# Reading an antibody interface, one variant at a time

The target is a type II toxin-antitoxin system VapC family toxin from Cyanophyceae.

Target sequence: MNGSVYIETSIFGHLTARPTDNLIVAANIKITQDWWNEHSSSFTLYASEIVEDEAAKGDPIIAAQRLNLLQSLMLLELTEDAFELSQAFLTQSNLPLKASNDALHMALATVYNLDYLLTWNCKHMANAQIHGSSGIVMQIINLK

Starting antibody, heavy and light variable domains: VH: QVQLVQSGGGVVQPGRSLKLSCLASGYDITSDPMNWVKQRPGRGLEWIGRIRPRTGSTHYNQDFKDRFTISRDKSKNTLYLQMNSLRPEDTAVYYCARRRANALDDWGQGTLVTVSS VL: DIQMTQSPSTLSASVGDRVTITCKASENIDDDLSWYQQKPGKAPKLLIYGDNYLQTGVPSRFSGSGSGTDFTLTISSLQPDDFATYYCGQDNYRYGTFGQGTKVEVK

Modelled complex:
Amino acid sequence: MNGSVYIETSIFGHLTARPTDNLIVAANIKITQDWWNEHSSSFTLYASEIVEDEAAKGDPIIAAQRLNLLQSLMLLELTEDAFELSQAFLTQSNLPLKASNDALHMALATVYNLDYLLTWNCKHMANAQIHGSSGIVMQIINLK
Amino acid sequence: QVQLVQSGGGVVQPGRSLKLSCLASGYDITSDPMNWVKQRPGRGLEWIGRIRPRTGSTHYNQDFKDRFTISRDKSKNTLYLQMNSLRPEDTAVYYCARRRANALDDWGQGTLVTVSS
Amino acid sequence: DIQMTQSPSTLSASVGDRVTITCKASENIDDDLSWYQQKPGKAPKLLIYGDNYLQTGVPSRFSGSGSGTDFTLTISSLQPDDFATYYCGQDNYRYGTFGQGTKVEVK
């Protein structure tokens, strides 16, 4: 096994996305699908109770597709330590309050000592780890 | 078709314990978060707690954390609320409810608990 | 914890009236607001979830609006079946909270 990966909610969004004529979105969907099909089995994959809640939102039919994919992953429970760390991330990183769930994803991956975080949410999550990122690129964030 | 059928209520003296049951039909209770809600006579709704579907982790309103315990039995497709050290202010109707899309979309019929001498 | 404040507490209205109930959250909850209807002796019934999504089987005269901290339930033309108590609620990953309720009574 090549280590542990926290799969953030946006990944499931791309895995279940409908075909589109927008070439950038189609490429992002393709990149996500290729990683999932070709590389994901080499890792121990985790999601969390927060990912479950986010995946359940919106259109019920589309949400069911995301939740179905999530059934194959181990779910991390939200601990008080993870919540407290997420609050510290919001304060120290000067992230907006609307990024509270983003901070929780990072905190869960950190508290559980996971090796990587996989996300399309590069604006908020990559900003805590990466300088000058475009924010449109799927990233594996090395947490070690 | 989803149904939640509740049982286990009644009249009980202060300091005693009571276990409420909530039987689900039409779906597996481990598929969605399950919740308990309290409503005192003539009063509003008060969330007690929930059990998460896959992890089985529980989260409680601080007011109930020390005395109330949520559990389930997958083989019986039943959710439970164990209420200990009951007080007169625990006199209420207790509802179980399924959480889906961050809302309580299906509710049991309610179980009356009366705590009285 | 996030507190939910409804107003008014009681509202007298006639059949055909436009009824508006407001709900204010003590902090931003985005669109994660739900509305419930409860009649005497009955369990609450979900009307609206995610601020403005109508639950299956709920009449189209019910609508939700708002975002962030300020939310509104509207009944465009009150019907006899709509005299009831209404609750708003939020439910994040840690806990749920409800507003104190708004009783809609016949005038």

Structures and outcomes here are computed, not measured: each change in binding reflects how a structure prediction model scores that variant's interface.

## Heavy-chain R52L and T55R

In the starting design, the incumbent for now, heavy-chain R52 hydrogen-bonds to the backbone of target E49 and forms salt bridges with target E52 and D53. Heavy-chain T55 hydrogen-bonds to E49 and rests against E49 and L75. What happens if R52 becomes leucine while T55 becomes arginine?

The variant is predicted to bind about as well as the incumbent, which stays. L52 makes only slight contact with the target, while R55 packs against E77 and reaches it through a backbone hydrogen bond. The pose shifts, and heavy-chain R54 gains a salt bridge with E52. That new charge pair may offset those lost with R52.

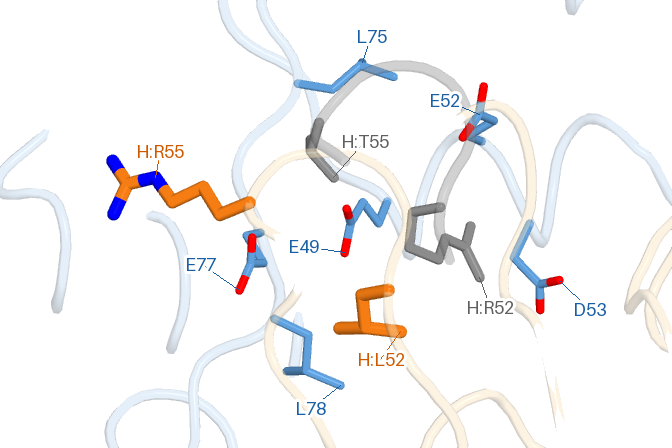
Close-up of heavy-chain R52L and T55R, with the old side chains gray, the new ones orange and target residues including E49, E52, D53 and E77 blue. The close-ups each come from a single predicted structure, whose polar contacts are dashed; only those that persist from model to model count as bonds in the text.

## Heavy-chain A101W and light-chain Y93M

Heavy-chain A101 lightly touches target A56. Light-chain Y93 lies against a greasy group: I50, L78, F83 and L104. Would a large aromatic at 101 and a flexible methionine at 93 improve on them?

In silico, this variant neither outperforms nor underperforms the incumbent, and nothing is carried forward. W101 packs on P60 and L67, and M93 on E49, I50 and D53. Meanwhile heavy-chain R52 loses its salt bridges with E52 and D53. The added nonpolar contact and the lost charge pairs may roughly cancel.

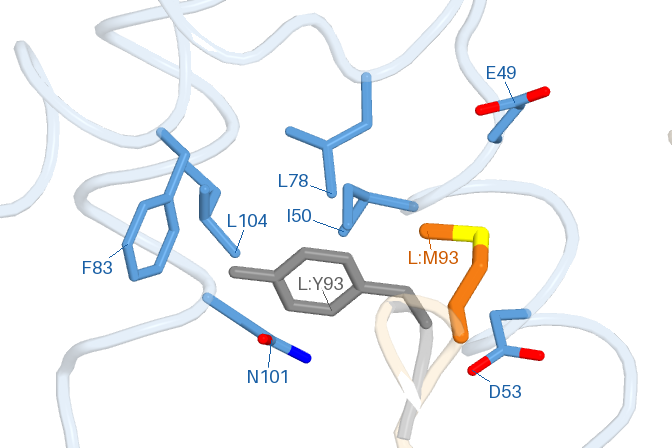
Close-up of light-chain Y93M, with target residues including I50, D53, L78, F83 and L104.

## Heavy-chain R54S and N102K

Heavy-chain R54 hydrogen-bonds to the backbone of target L70, Q71 and L73, and packs on Q71 and L75. Heavy-chain N102 sits against target K57. Can a short serine and a positively charged lysine take over?

The variant is expected to be a far weaker binder, so the incumbent stands. The model settles on no reliable pose, leaving no new contacts to read. Serine is probably too short to replace arginine's reach, though K102 also brings positive charge to where N102 met K57, and the two effects can't be separated.

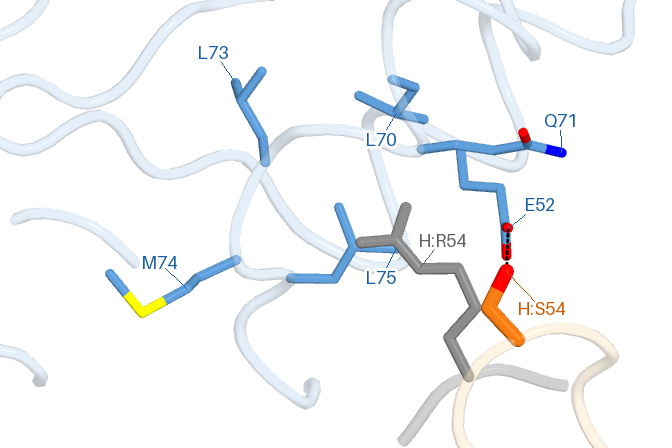
Close-up of heavy-chain R54S, with target residues including E52, L70, Q71, L73 and L75.

## Heavy-chain T55Y and light-chain D32W

Heavy-chain T55 still has its hydrogen bond to E49. Light-chain D32 forms a salt bridge with target K57. Is it wise to give up that charge pair for a tryptophan, with a tyrosine at heavy-chain 55?

This pair is predicted to boost binding, and both edits are carried forward. W32 packs on S100, N101 and L104 and hydrogen-bonds to N101, whereas Y55 only grazes M74, L75 and E77. The pose shifts, and neighboring light-chain D31 now forms the salt bridge with K57. The broad aromatic surface of W32 is a plausible source of the gain, but the edits were not tested apart.

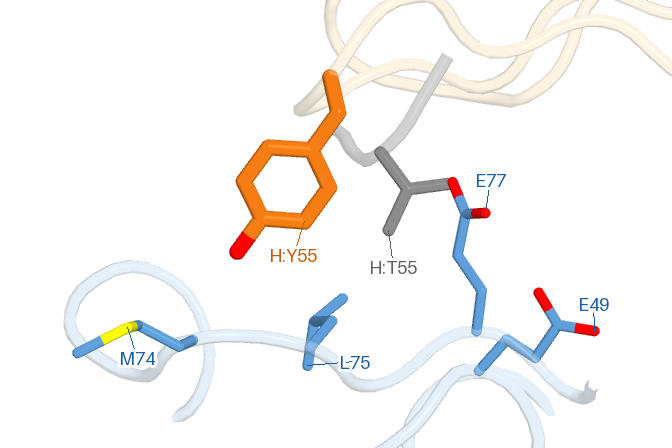
Close-up of heavy-chain T55Y, with target residues E49, M74, L75 and E77.

## Heavy-chain R99N and light-chain D31E

In the new incumbent, heavy-chain R99 forms a salt bridge with target D53, and light-chain D31 forms one with K57. One edit removes a charge; the other keeps the charge on a longer side chain. Does the interface tolerate both?

The variant underperforms the incumbent in silico and is dropped. Neither N99 nor E31 holds a steady contact with the target. Heavy-chain R52 picks up a salt bridge with D53, and light-chain N28 packs on K98, but these gains probably don't repay two lost charge pairs.

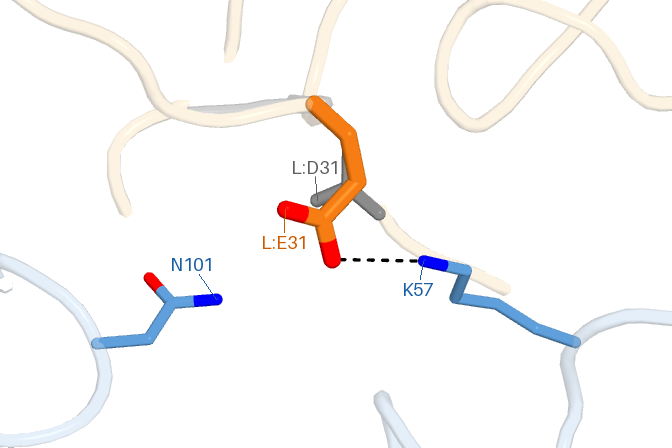
Close-up of light-chain D31E, the old binder laid onto the new pose, with target residues K57 and N101.

## Light-chain N92V and Y93W

Light-chain N92 brushes target F83. Y93 now packs on I50, D53, L78 and L104 and hydrogen-bonds to D53. If an aromatic works at 93, might a bigger one, beside a valine, work better?

The two edits together are expected to hurt binding badly, and the incumbent remains. No dependable pose emerges, so the contacts can't explain the failure. Tryptophan's extra bulk may be hard to fit here, but N92V could also contribute.

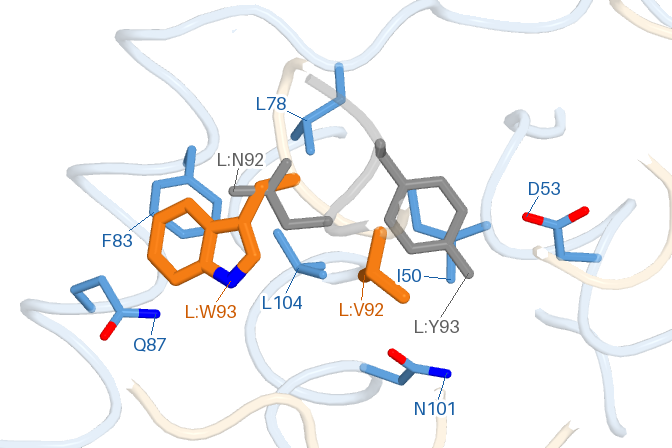
Close-up of light-chain N92V and Y93W, the variant laid onto the earlier design's pose, with target residues including I50, D53, L78, F83 and L104.

## Heavy-chain R54G and A101V

Heavy-chain R54 now forms a salt bridge with target E52 and packs on L75. Heavy-chain A101 packs on A56 and makes a backbone hydrogen bond to D53. What remains if R54 is cut back to glycine and A101 grows into valine?

Very little, by prediction: binding is greatly diminished and the incumbent is kept. The model again finds no trustworthy pose. Glycine has no side chain with which to answer E52's negative charge, a likely part of the loss, though A101V may add to it.

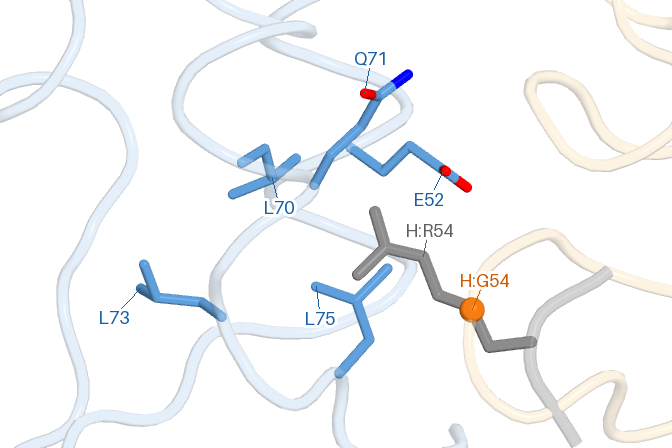
Close-up of heavy-chain R54G, with target residues including E52, L70, Q71, L73 and L75.

## Light-chain G50D and Y93N

Light-chain G50 sits close to target K57, touching it only slightly, while Y93 keeps its packing and its hydrogen bond to D53. An aspartate at 50 would put negative charge near a lysine; an asparagine at 93 would be polar but small. Do they suit the site?

The variant is predicted to be a much weaker binder, and neither edit is kept. There is no reliable pose to inspect. Asparagine lacks the aromatic ring that packs on I50 and L104, which may outweigh any attraction between D50 and K57.

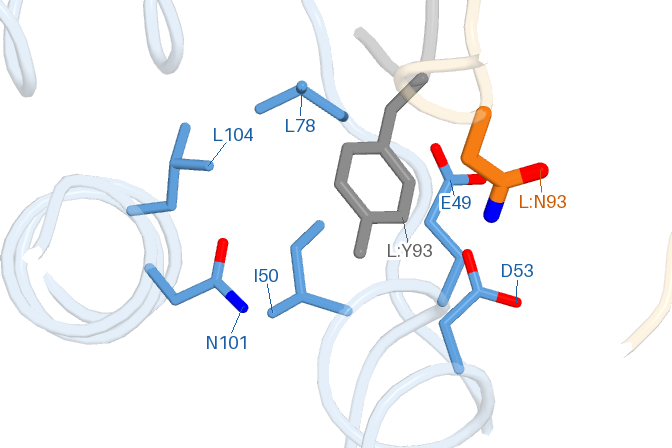
Close-up of light-chain Y93N, the variant laid onto the earlier design's pose, with target residues including I50, D53, L78 and L104.

## Heavy-chain R54Y and R99G

Heavy-chain R54 pairs with target E52, and heavy-chain R99 with D53. Tyrosine offers size and a hydroxyl group at 54; glycine offers neither size nor charge at 99. Can the interface absorb both edits?

It is expected to bind far more weakly, leaving the incumbent in place. No convincing pose is found. Both edits remove positive charge facing target acids, which is the simplest likely reason.

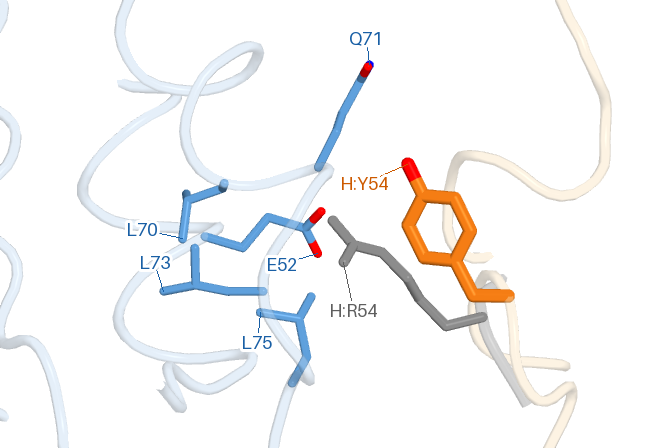
Close-up of heavy-chain R54Y, the variant laid onto the earlier design's pose, with target residues including E52, L70, Q71, L73 and L75.

## Heavy-chain R54Y and light-chain D31S

Here R54Y comes with a different partner. Light-chain D31, which forms a salt bridge with target K57, becomes serine, while heavy-chain R99 stays. Does keeping R99 rescue the tyrosine?

The variant falls far short of the incumbent in silico and is set aside. Once more the pose is unreliable. Tyrosine can't supply the charge that R54 offers E52, and serine can't supply the one D31 offers K57, so either loss may be responsible.

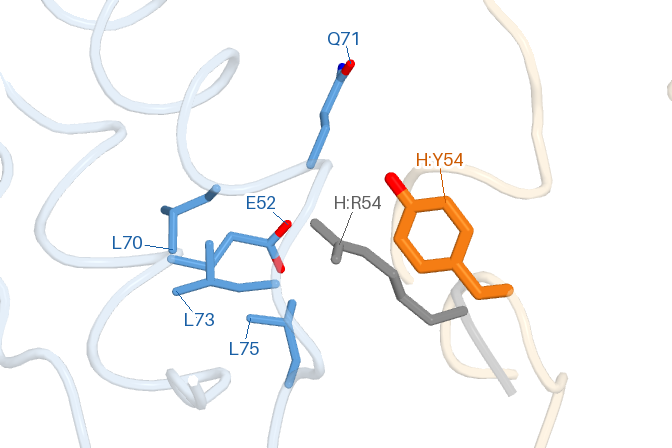
Close-up of heavy-chain R54Y from the variant that also carries light-chain D31S, laid onto the earlier design's pose, with target residues including E52, Q71 and L75.

## Heavy-chain Y55T and light-chain Y93H

Heavy-chain Y55 only skims M74, L75 and E77, and this edit returns it to the original threonine. Light-chain Y93 packs on I50, D53, L78 and L104 and hydrogen-bonds to D53. Could histidine, a smaller and more polar ring, do its job?

This variant is expected to be a stronger binder, and it becomes the incumbent with both edits. H93 packs on I50, D53, N101 and L104 and hydrogen-bonds to both D53 and N101. T55 touches E49 and E77 only lightly. A ring that is both flat and polar seems to suit this mixed surface, though Y55T may have helped.

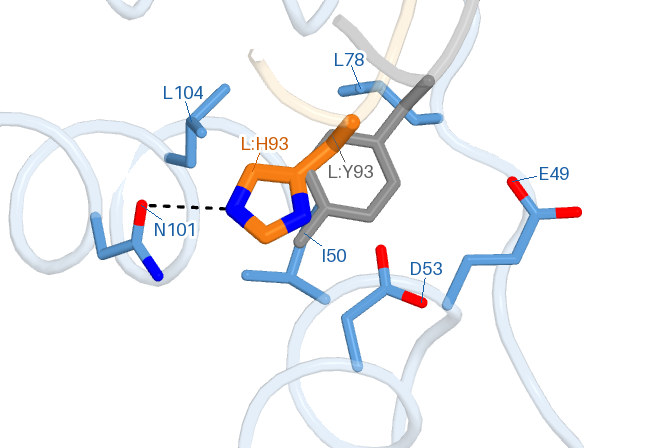
Close-up of light-chain Y93H, with target residues including I50, D53, L78, N101 and L104.

## Light-chain D51A and R94Y

Light-chain D51 has no steady contact with the target. Light-chain R94 packs on F83. What do an alanine at 51 and a tyrosine at 94 change?

Together they are predicted to help, and both are carried forward. A51 is as detached as D51 was, while Y94 packs on L78, E80 and F83. Light-chain Y49 also packs on K57. The contacts point to Y94, whose aromatic ring suits nonpolar L78 and F83, but they don't prove that D51A is neutral.

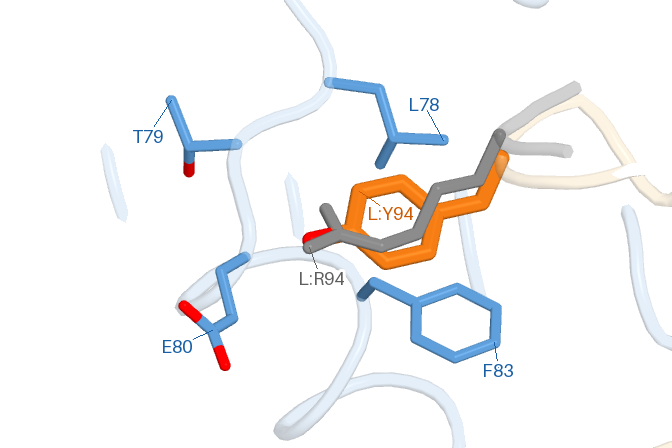
Close-up of light-chain R94Y, with target residues L78, T79, E80 and F83.

## Light-chain Y49K and Y94V

Light-chain Y49 packs on target K57 and hydrogen-bonds to the backbone of G58. Y94 has just been seen against L78, E80 and F83. Would a lysine and a smaller, greasy valine serve as well?

The pair is predicted to diminish binding, and the incumbent holds. K49 loses steady contact, and V94 keeps L78 and F83 but not E80. Heavy-chain R52 gains a salt bridge with D53, evidently without making up the difference. Like charges on K49 and K57 probably repel.

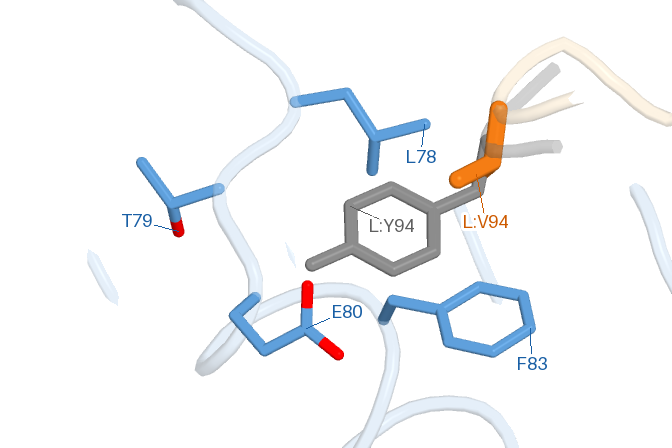
Close-up of light-chain Y94V, with target residues L78, T79, E80 and F83.

## Light-chain Y49F and G50R

Phenylalanine keeps the ring of light-chain Y49 but drops its hydroxyl group. Arginine at light-chain 50 replaces a glycine that barely meets K57. Is the ring at 49 enough?

Apparently not in this combination: the variant is expected to be a weaker binder and is not adopted. F49 has no steady contact, R50 packs on K57 despite their like charges, and heavy-chain R54 gives up its salt bridge with E52. Placing R50 beside K57 is a likely cost.

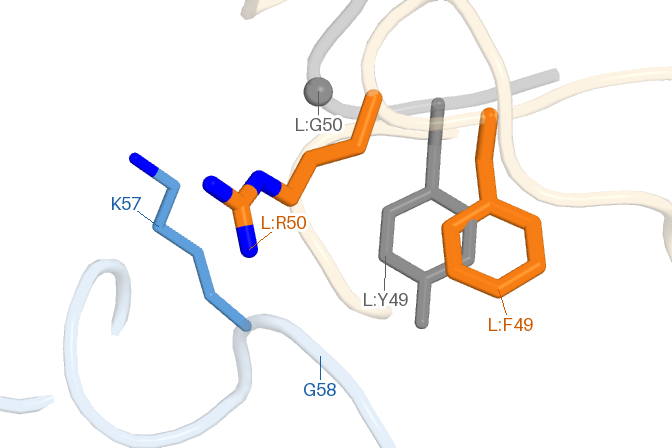
Close-up of light-chain Y49F and G50R, with target residues K57 and G58.

## Light-chain D31N and H93G

Light-chain D31 has its salt bridge with K57, and H93 its packing and its hydrogen bonds to D53 and N101. If asparagine replaces the first and glycine the second, how much survives?

Not enough, by prediction: the variant underperforms the incumbent and is discarded. N31 still hydrogen-bonds to K57, but without a charge, and G93 only grazes I50 and L78. Losing histidine's side chain probably matters, though D31N may share the blame.

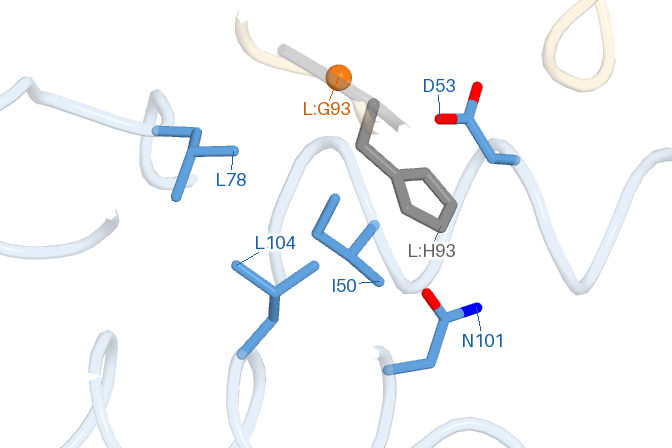
Close-up of light-chain H93G, with target residues I50, D53, L78, N101 and L104.

## The best design

The best design is the incumbent that came through the last comparison. It differs from the start by light-chain D32W, D51A, Y93H and R94Y; heavy-chain 55 is threonine again. It is predicted to be a far stronger binder than the starting design.

Best design, heavy and light variable domains: VH: QVQLVQSGGGVVQPGRSLKLSCLASGYDITSDPMNWVKQRPGRGLEWIGRIRPRTGSTHYNQDFKDRFTISRDKSKNTLYLQMNSLRPEDTAVYYCARRRANALDDWGQGTLVTVSS VL: DIQMTQSPSTLSASVGDRVTITCKASENIDDWLSWYQQKPGKAPKLLIYGANYLQTGVPSRFSGSGSGTDFTLTISSLQPDDFATYYCGQDNHYYGTFGQGTKVEVK

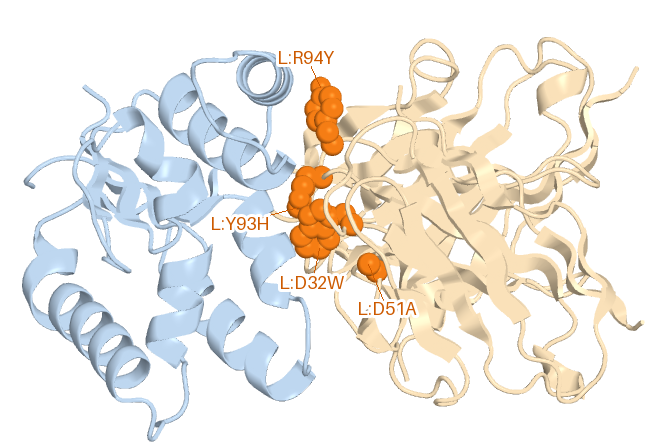
The whole final complex, with the target pale blue, the binder pale orange and the side chains that differ from the start shown as orange spheres.

## What this target wants from a binder

The predictions favor positive charge on the heavy chain, facing the target's acidic E49, E52 and D53. Arginine at 54 has the strongest support: serine, glycine and tyrosine all fare far worse, although each came with another edit. R99, paired with D53, also looks worth keeping. R52 is less certain, since R52L with T55R came out level. Position 55 seems tolerant.

On the light chain, they favor a negative charge at 31 to meet K57; glutamate, serine and asparagine all appear in weaker variants, so aspartate's size may matter as well as its charge. Tryptophan at 32 and tyrosine at 94 add aromatic contact, and tyrosine at 49 seems better than lysine or phenylalanine. At 93, histidine appears to combine packing with hydrogen bonds to D53 and N101. Methionine came out level with tyrosine in the starting design, whereas tryptophan, asparagine and glycine belong to weaker variants.

What to avoid, then, is stripping charge from heavy-chain 54, placing positive charge beside K57, or trimming light-chain 93 to something too small to pack. Because the edits came in pairs, these remain leanings to test, not settled rules.